Q: The target is the regulatory protein BlaI from Phycisphaerae: MPRKQSQKENSRPSELELQVLSVLWDKGPASVRDVMNSLPDGKQRAYTSVLSVMQVMEKKRLLTHTRQGNTHIYKPTKPRRAVVDPLMKRLASNIFNGSKVSMVQSLLGSEKLTDAELAKLEQLIESKKK

The starting nanobody is: QVQLVESGGGLVQAGGSLRLSCAASGFTFSDNAMGWYRQAPGKEREFVAAINSDGDATYYADSVKGRFTISRDNAKNTVYLQMNSLKPEDTAVYYCAVAVPDEDRPGGFDKYWGQGTQVTVSS

In silico complex, binder last:
Amino acid sequence: MPRKQSQKENSRPSELELQVLSVLWDKGPASVRDVMNSLPDGKQRAYTSVLSVMQVMEKKRLLTHTRQGNTHIYKPTKPRRAVVDPLMKRLASNIFNGSKVSMVQSLLGSEKLTDAELAKLEQLIESKKK
Amino acid sequence: QVQLVESGGGLVQAGGSLRLSCAASGFTFSDNAMGWYRQAPGKEREFVAAINSDGDATYYADSVKGRFTISRDNAKNTVYLQMNSLKPEDTAVYYCAVAVPDEDRPGGFDKYWGQGTQVTVSS
């Protein structure tokens, strides 16, 4: 008898789910309306669609809420690193053969950095030598 | 298959009230948020109201806030829209909607609409 494999606990967050988390990490706890108006890709979405995604995220324990009147105010259950670090490890393993340097080279090849960003990266590199 | 059947529309005088119902089947109703949308002649379909799966959070377009109330009965798989203080500008076909998560595409969803029910508000 074939078993249906659940991917819910092992699935990585979708692009939209990551955008919701990003809004909440950056702006703090927020309503569905506030999240909808702040999504980084700027695409218009229906209330029902954003509400549906955030309810799924809560069932996955990525979000929790408190009540403020008849509105739910959502916040992440996990800090940014707890979500991002496993994704970065999987990317390094699956695409870059475990090479952190190759991942950084790929990122830098696709973006231009300001002098301030370069100085900050130098400080970060120095901090890792400790 | 997902089915949404709206009812309760009709002709009403300005200042009057109507209650719309939407009977839902083909998905786990108590797990999903529900919404109401409307489309007036010559206009794009617009958001009216939404309610979360447990019924304890509601959301409204500014144009209807304070006049319309969305509710649900999970035992009857039905969502309602109580419309009070109706105005001619509320004249439209009203649609029930659900966004059901797509099990084959994590983070995706399929959106379903009913056939709609006509609400006409006369002066």
């Amino acid at each position: 008898m074939p078993r249906k494999q659940s991917q819910k606990e092992n699935s990585r967050p979708s692009e939209l789910e990551l955008q919701v988390l990003s809004v909440l990490w950056d702006k703090g706890p927020a309503s569905v309306r506030d999240v909808m108006n702040s999504l980084p890709d700027g695409k218009q979405r229906a209330y029902t669609s954003v509400l549906s995604v955030m309810q799924v995220m809560e069932k996955k324990r990525l979000l929790t809420h408190t009540r403020q009147g008849n509105t739910h105010i959502y916040k992440p259950t996990k800090p940014r690193r707890a979500v991002v670090d496993p994704l970065m490890k999987r990317l390094a393993s699956n695409i870059f053969n475990g090479s952190k340097v190759s991942m950084v080279q790929s990122l830098l090849g696709s973006e231009k950095l300001t002098d301030a960003e370069l100085a900050k990266l130098e400080q970060l590199i120095e901090s890792k030598k400790k | 298959q997902v089915q949404l059947v709206e009812s309760g529309g009709g002709l009403v005088q300005a200042g009057g009230s109507l209650r719309l119902s939407c009977a839902a089947s083909g998905f786990t109703f108590s797990d999903n948020a529900m919404g109401w949308y409307r489309q007036a002649p010559g206009k794009e379909r617009e958001f009216v109201a939404a309610i979360n799966s447990d019924g304890d959070a509601t959301y409204y377009a500014d144009s209807v806030k304070g006049r319309f109330t969305i509710s649900r009965d999970n035992a009857k798989n039905t969502v309602y829209l109580q419309m009070n203080s109706l105005k001619p500008e509320d004249t439209a076909v009203y649609y029930c909607a659900v966004a059901v998560p797509d099990e084959d595409r994590p983070g995706g969803f399929d959106k379903y609409w009913g056939q709609g029910t006509q609400v006409t508000v006369s002066s």

Where does the nanobody sit?

A: Every structure and outcome here is a computed prediction, with no assay behind it. Numbering is sequential along each chain, not by an antibody scheme. The nanobody covers a mostly helical stretch of the target, from Ala46 to Lys59. Its framework residues Tyr37 and Phe47 meet one end, CDR3 lies along the helix, and CDR1 touches Leu51 and Lys59. CDR2 extends to the target's Arg67, Asn70 and His72.

Q: Does A33P improve recognition of the target?

A: No, predicted recognition is about the same, so the starting design remains the baseline. In CDR1, Ala33 rests against the target's Leu51. Proline also reaches Ser52 and Gln55, and the binder's Ser53 gains a hydrogen bond to Gln55, but the added contacts bring no clear benefit.

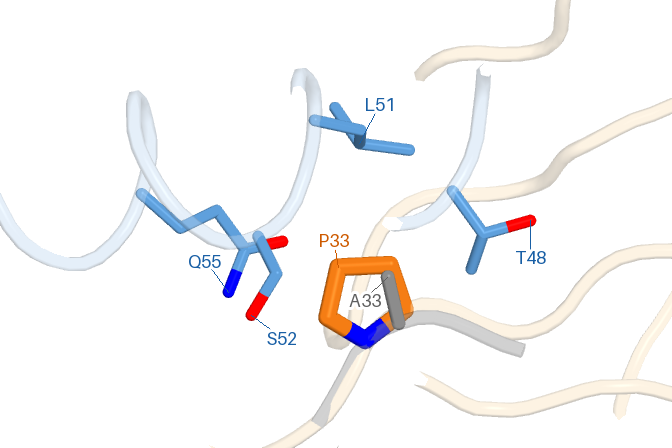
A33P beside target Leu51, Ser52 and Gln55, with the old side chain gray, the new one orange and target residues blue. Dashes in these pictures mark polar contacts in a single prediction; some don't hold up in repeat predictions, and the text doesn't count them.

Q: Give me a call on N52S with E103P: keep, cut or indifferent?

A: Indifferent; modelled binding is flat. Either residue at CDR2 position 52 only grazes the target's Leu51, Gln55 and His72, and CDR3 position 103 has no lasting contact. Elsewhere, the binder's Phe109 shifts from target Ser49 to Ser52, and its Asp56 loses a backbone hydrogen bond with Arg67.

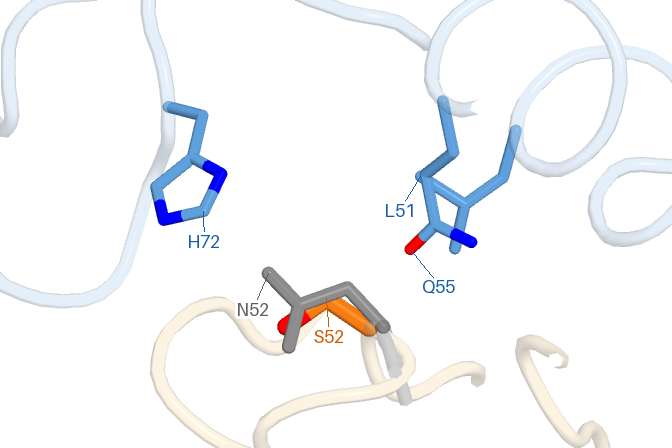
N52S near target Leu51, Gln55 and His72.

Q: Would the A50S variant outcompete the baseline?

A: No, it is predicted to lose badly. Ala50 in CDR2 brushes the target's Thr48 and Leu51, and with serine the nanobody has no reliable placement. A hydroxyl may be costly to bury there.

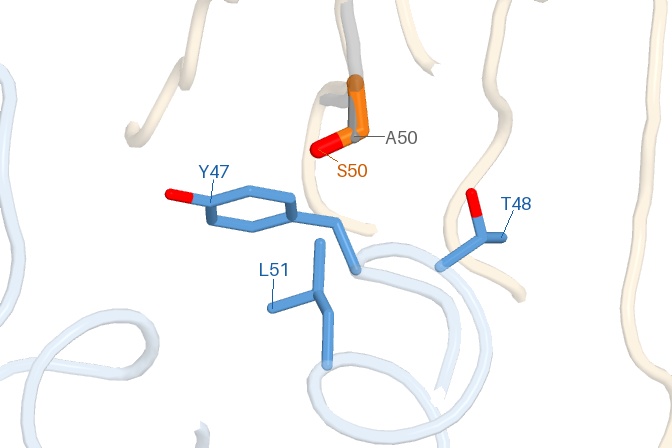
A50S overlaid on the earlier pose, near target Tyr47, Thr48 and Leu51.

Q: Do D31Q and D56S together improve recognition?

A: No, predicted recognition worsens. Asp31 in CDR1 forms a salt bridge with the target's Lys59, and Asp56 in CDR2 forms one with Arg67. Both negative charges go and the pose becomes uncertain, but this round cannot say which mutation matters.

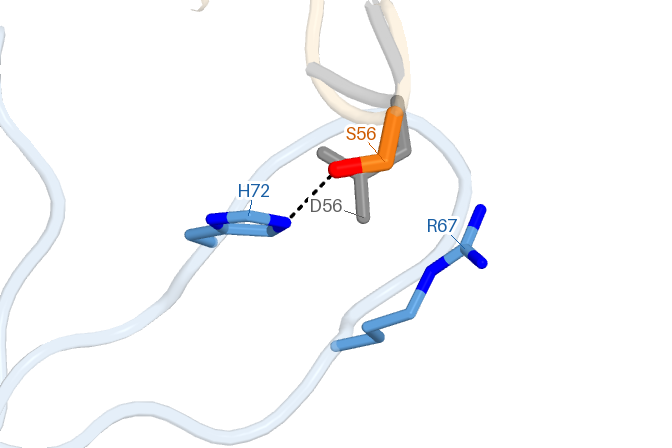
D56S beside target Arg67 and His72.

Q: Keep, cut or indifferent on A57V with F109Y?

A: Cut; computed binding worsens. Ala57 in CDR2 sits against the target's His72, and Phe109 in CDR3 against Ser49 and Val53. The variant has no dependable pose. Either larger side chain might crowd its neighbours.

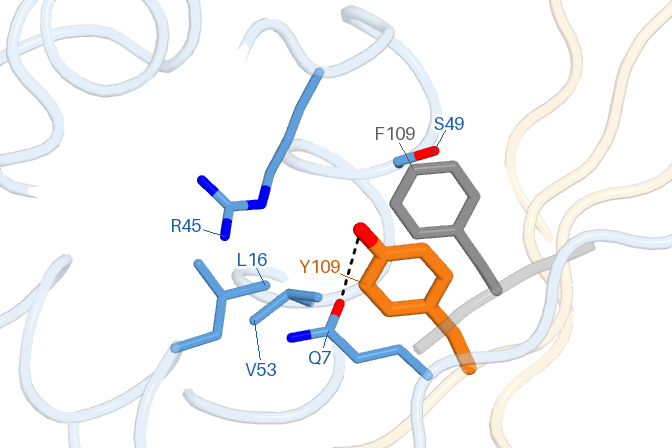
F109Y among target Leu16, Arg45, Ser49 and Val53.

Q: Would G35A beat the baseline for the target?

A: No, it is expected to lose. Gly35 in CDR1 lies just within reach of the target's Thr48, and alanine leaves the docking unsettled. Perhaps even a methyl group is too much for that space.

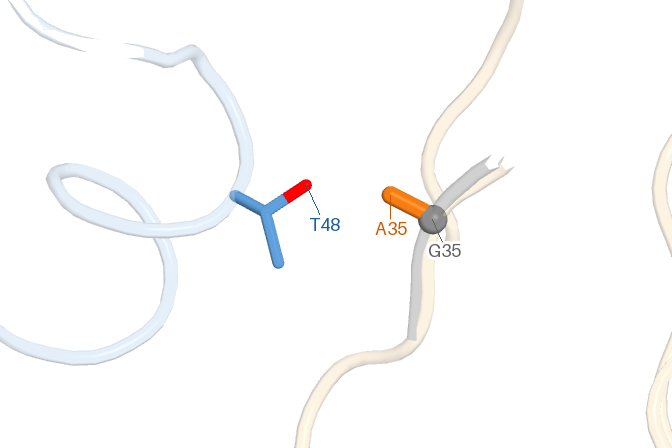
G35A overlaid on the earlier pose, beside target Thr48.

Q: Is recognition better with D56N and G107L?

A: No, it is predicted to be far worse. Asparagine removes the charge facing the target's Arg67, while leucine adds bulk at a CDR3 glycine that skims the target's Ser14, Glu17 and Val53. No convincing complex emerges, and the two effects cannot be separated.

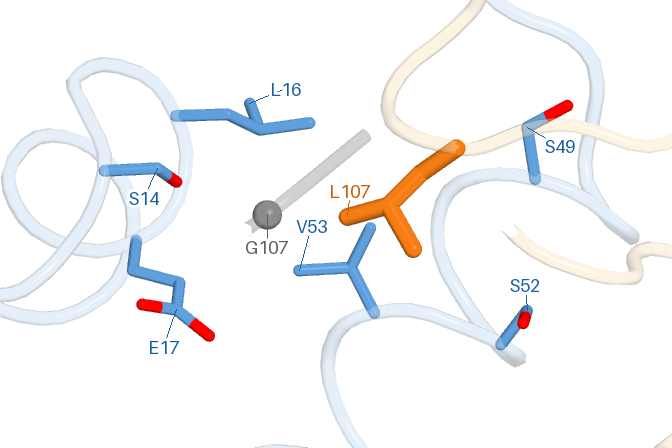
G107L overlaid on the earlier pose, near target Ser14, Leu16, Glu17 and Val53.

Q: What is the call on A33S?

A: Cut; modelled binding weakens. The binder's Ala33 touches the target's Leu51, whereas the serine variant cannot be placed with confidence. Since proline is tolerated, this spot probably prefers a nonpolar side chain.

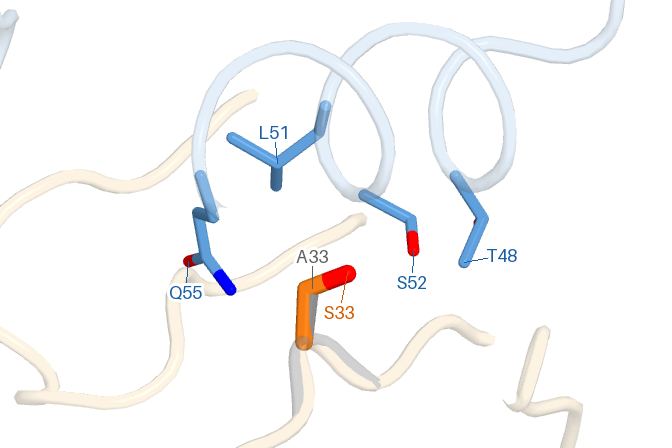
A33S overlaid on the earlier pose, near target Leu51, Ser52 and Gln55.

Q: Would E103P alone outcompete the baseline?

A: Plausibly not; the predictions look evenly matched. Glu103 in CDR3 has no stable partner, and proline only brushes the target's Arg3, so little changes at the interface.

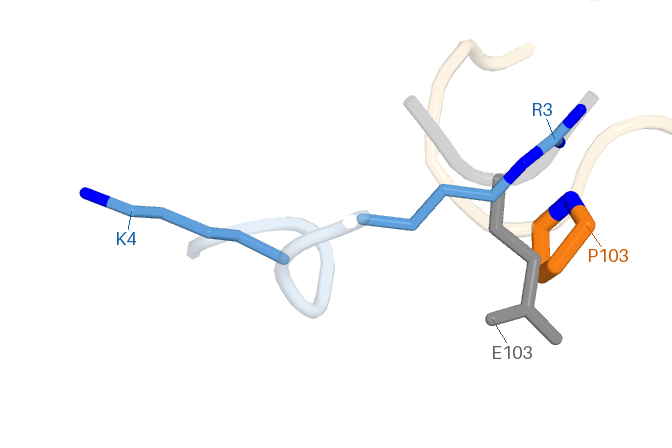
E103P near target Arg3 and Lys4.

Q: Does T58I improve recognition?

A: No, predicted recognition falls sharply. Thr58 in CDR2 makes a backbone-to-backbone hydrogen bond with the target's loop residue Asn70, and isoleucine yields no trustworthy pose. That bond involves no side chain, so the contact alone does not explain the loss.

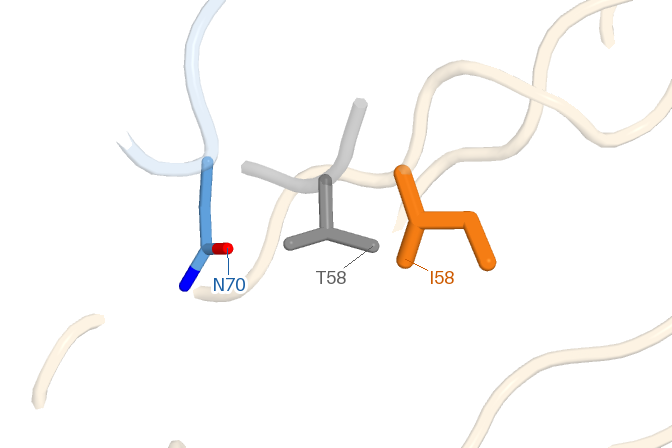
T58I beside target Asn70.

Q: And G107E: keep, cut or indifferent?

A: Keep; predicted binding improves, making this the new baseline. Where glycine hardly meets the target, glutamate reaches from CDR3 to form a salt bridge with the target's Arg45. That attraction seems to outweigh the like charge of the target's nearby Glu15.

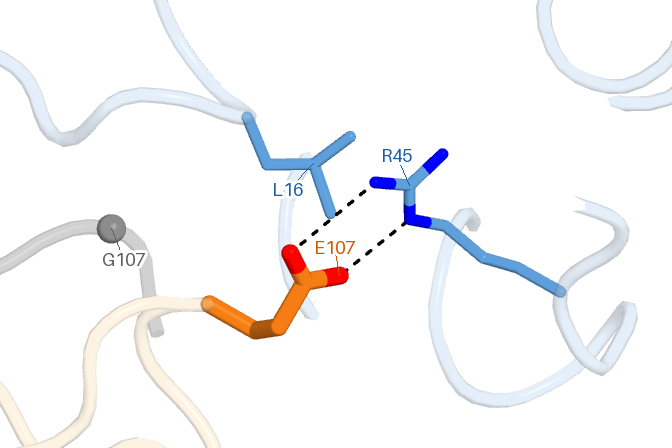
G107E near target Leu16 and Arg45, with the old binder overlaid on the new pose.

Q: Would adding N32T and K111M outcompete that baseline?

A: Yes, it is predicted to, and both carry forward. Before and after, CDR1 position 32 only grazes the target's Gln55, and CDR3 position 111 its Ala46, Thr48 and Ser49. However, the binder's Ala33 now contacts target Ser52, and its Ala99 contacts Thr48. This suggests a closer fit, though neither mutation can be credited alone.

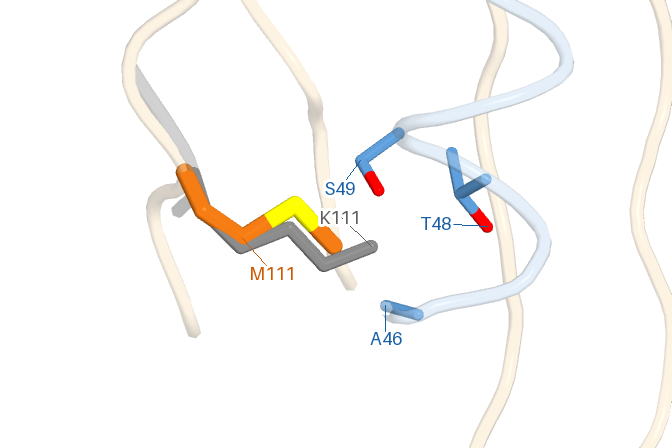
K111M near target Ala46, Thr48 and Ser49.

Q: Do A33K and A50G confer better recognition?

A: No, computed recognition is much worse. The binder's Ala33 lies against target Leu51 and Ser52, and its Ala50 lightly touches Tyr47, Thr48 and Leu51. The variant finds no clear pose. Lysine may crowd the helix, glycine may loosen CDR2, or both.

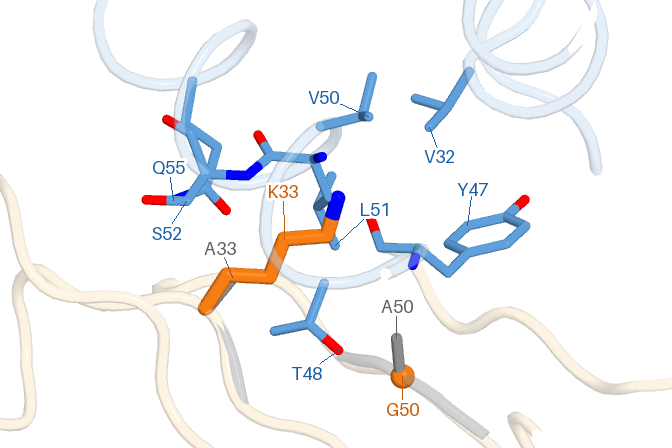
A33K and A50G overlaid on the earlier pose, near target Tyr47, Thr48, Leu51 and Ser52.

Q: Your call on Y59D?

A: Keep; modelled binding improves, and it joins the baseline. Tyr59 in CDR2 leans on the target's Tyr47 and Leu51. Aspartate stays against Tyr47, hydrogen-bonds to it and forms a salt bridge with the target's Arg33, so charge pairing appears more useful here than a ring. The binder's Ala50 and Asn52 also settle against Tyr47 and Leu51, respectively.

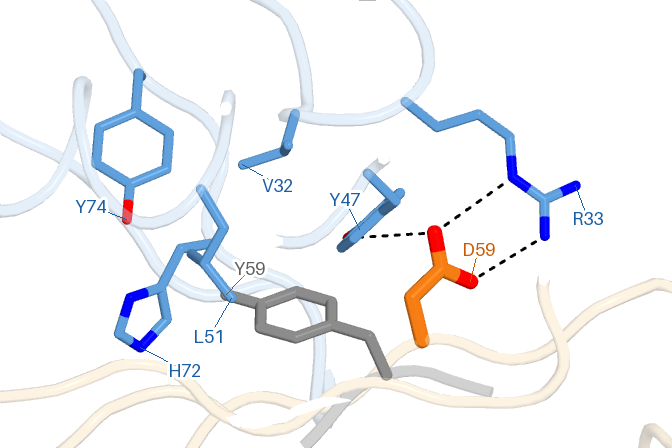
Y59D among target Arg33, Tyr47 and Leu51.

Q: Would D56I win against the updated baseline?

A: Plausibly not; they are predicted to be about even, so Asp56 stays. Isoleucine trades the salt bridge with the target's Arg67 for packing against it, and the binder's Ser53 gains a hydrogen bond to target Gln55. The charge at 56 looks dispensable in this setting.

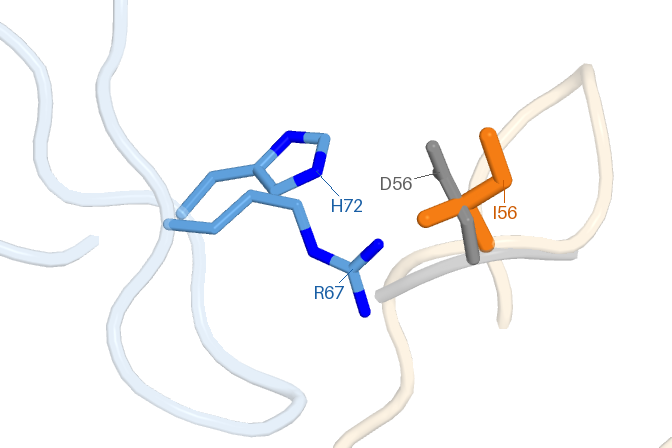
D56I beside target Arg67 and His72.

Q: Does D59F improve recognition?

A: No, predicted recognition worsens greatly. Phenylalanine touches the target's Arg33 and Tyr47 but offers neither the salt bridge nor the hydrogen bond, which likely explains the drop. In CDR3, Phe109 replaces Glu107 against target Leu16, and Ala99 loses contact with Thr48.

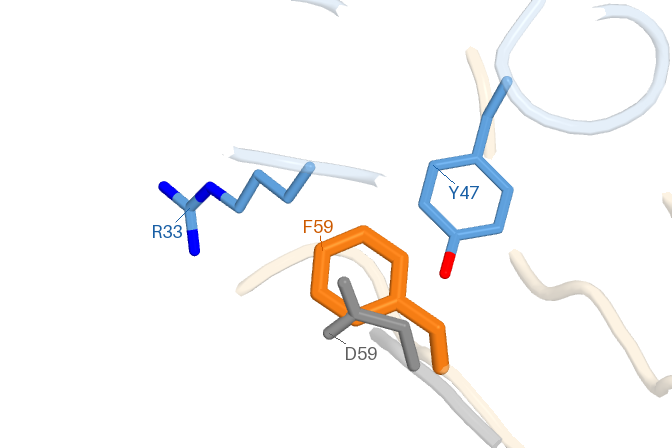
D59F beside target Arg33 and Tyr47.

Q: Which design comes out best overall?

A: The one carrying N32T, Y59D, G107E and K111M. It is predicted to bind far better than the start, with a confidently modelled interface. Its sequence is: QVQLVESGGGLVQAGGSLRLSCAASGFTFSDTAMGWYRQAPGKEREFVAAINSDGDATDYADSVKGRFTISRDNAKNTVYLQMNSLKPEDTAVYYCAVAVPDEDRPEGFDMYWGQGTQVTVSS

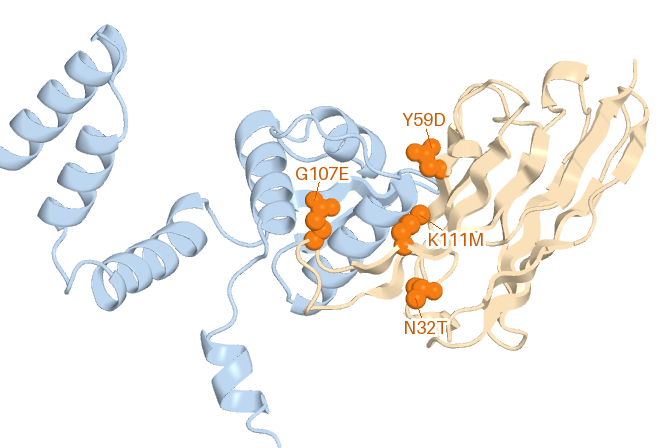
The final complex, with the target pale blue, the binder pale orange, and the N32T, Y59D, G107E and K111M side chains as orange spheres.

Q: What does this target want from a binder?

A: The predictions favor acidic side chains at binder positions 59 and 107, facing the target's Arg33 and Arg45, along with Thr32 and Met111 as a pair. Position 56 accepts either aspartate or isoleucine against Arg67.

The binder's aromatic Tyr37, Phe47 and Phe109, with Ala99 and Pro101, cover the helix, while its Asp31 and Asp62 pair with target Lys59 and Arg33. None of these is mutated alone, so their importance is inferred from contacts.

Near the target's Thr48 and Leu51, the predictions favor small nonpolar residues: alanine or proline at binder position 33, glycine at 35 and alanine at 50. They argue against serine at 33 or 50, alanine at 35, isoleucine in place of Thr58, and an aromatic ring in place of Asp59.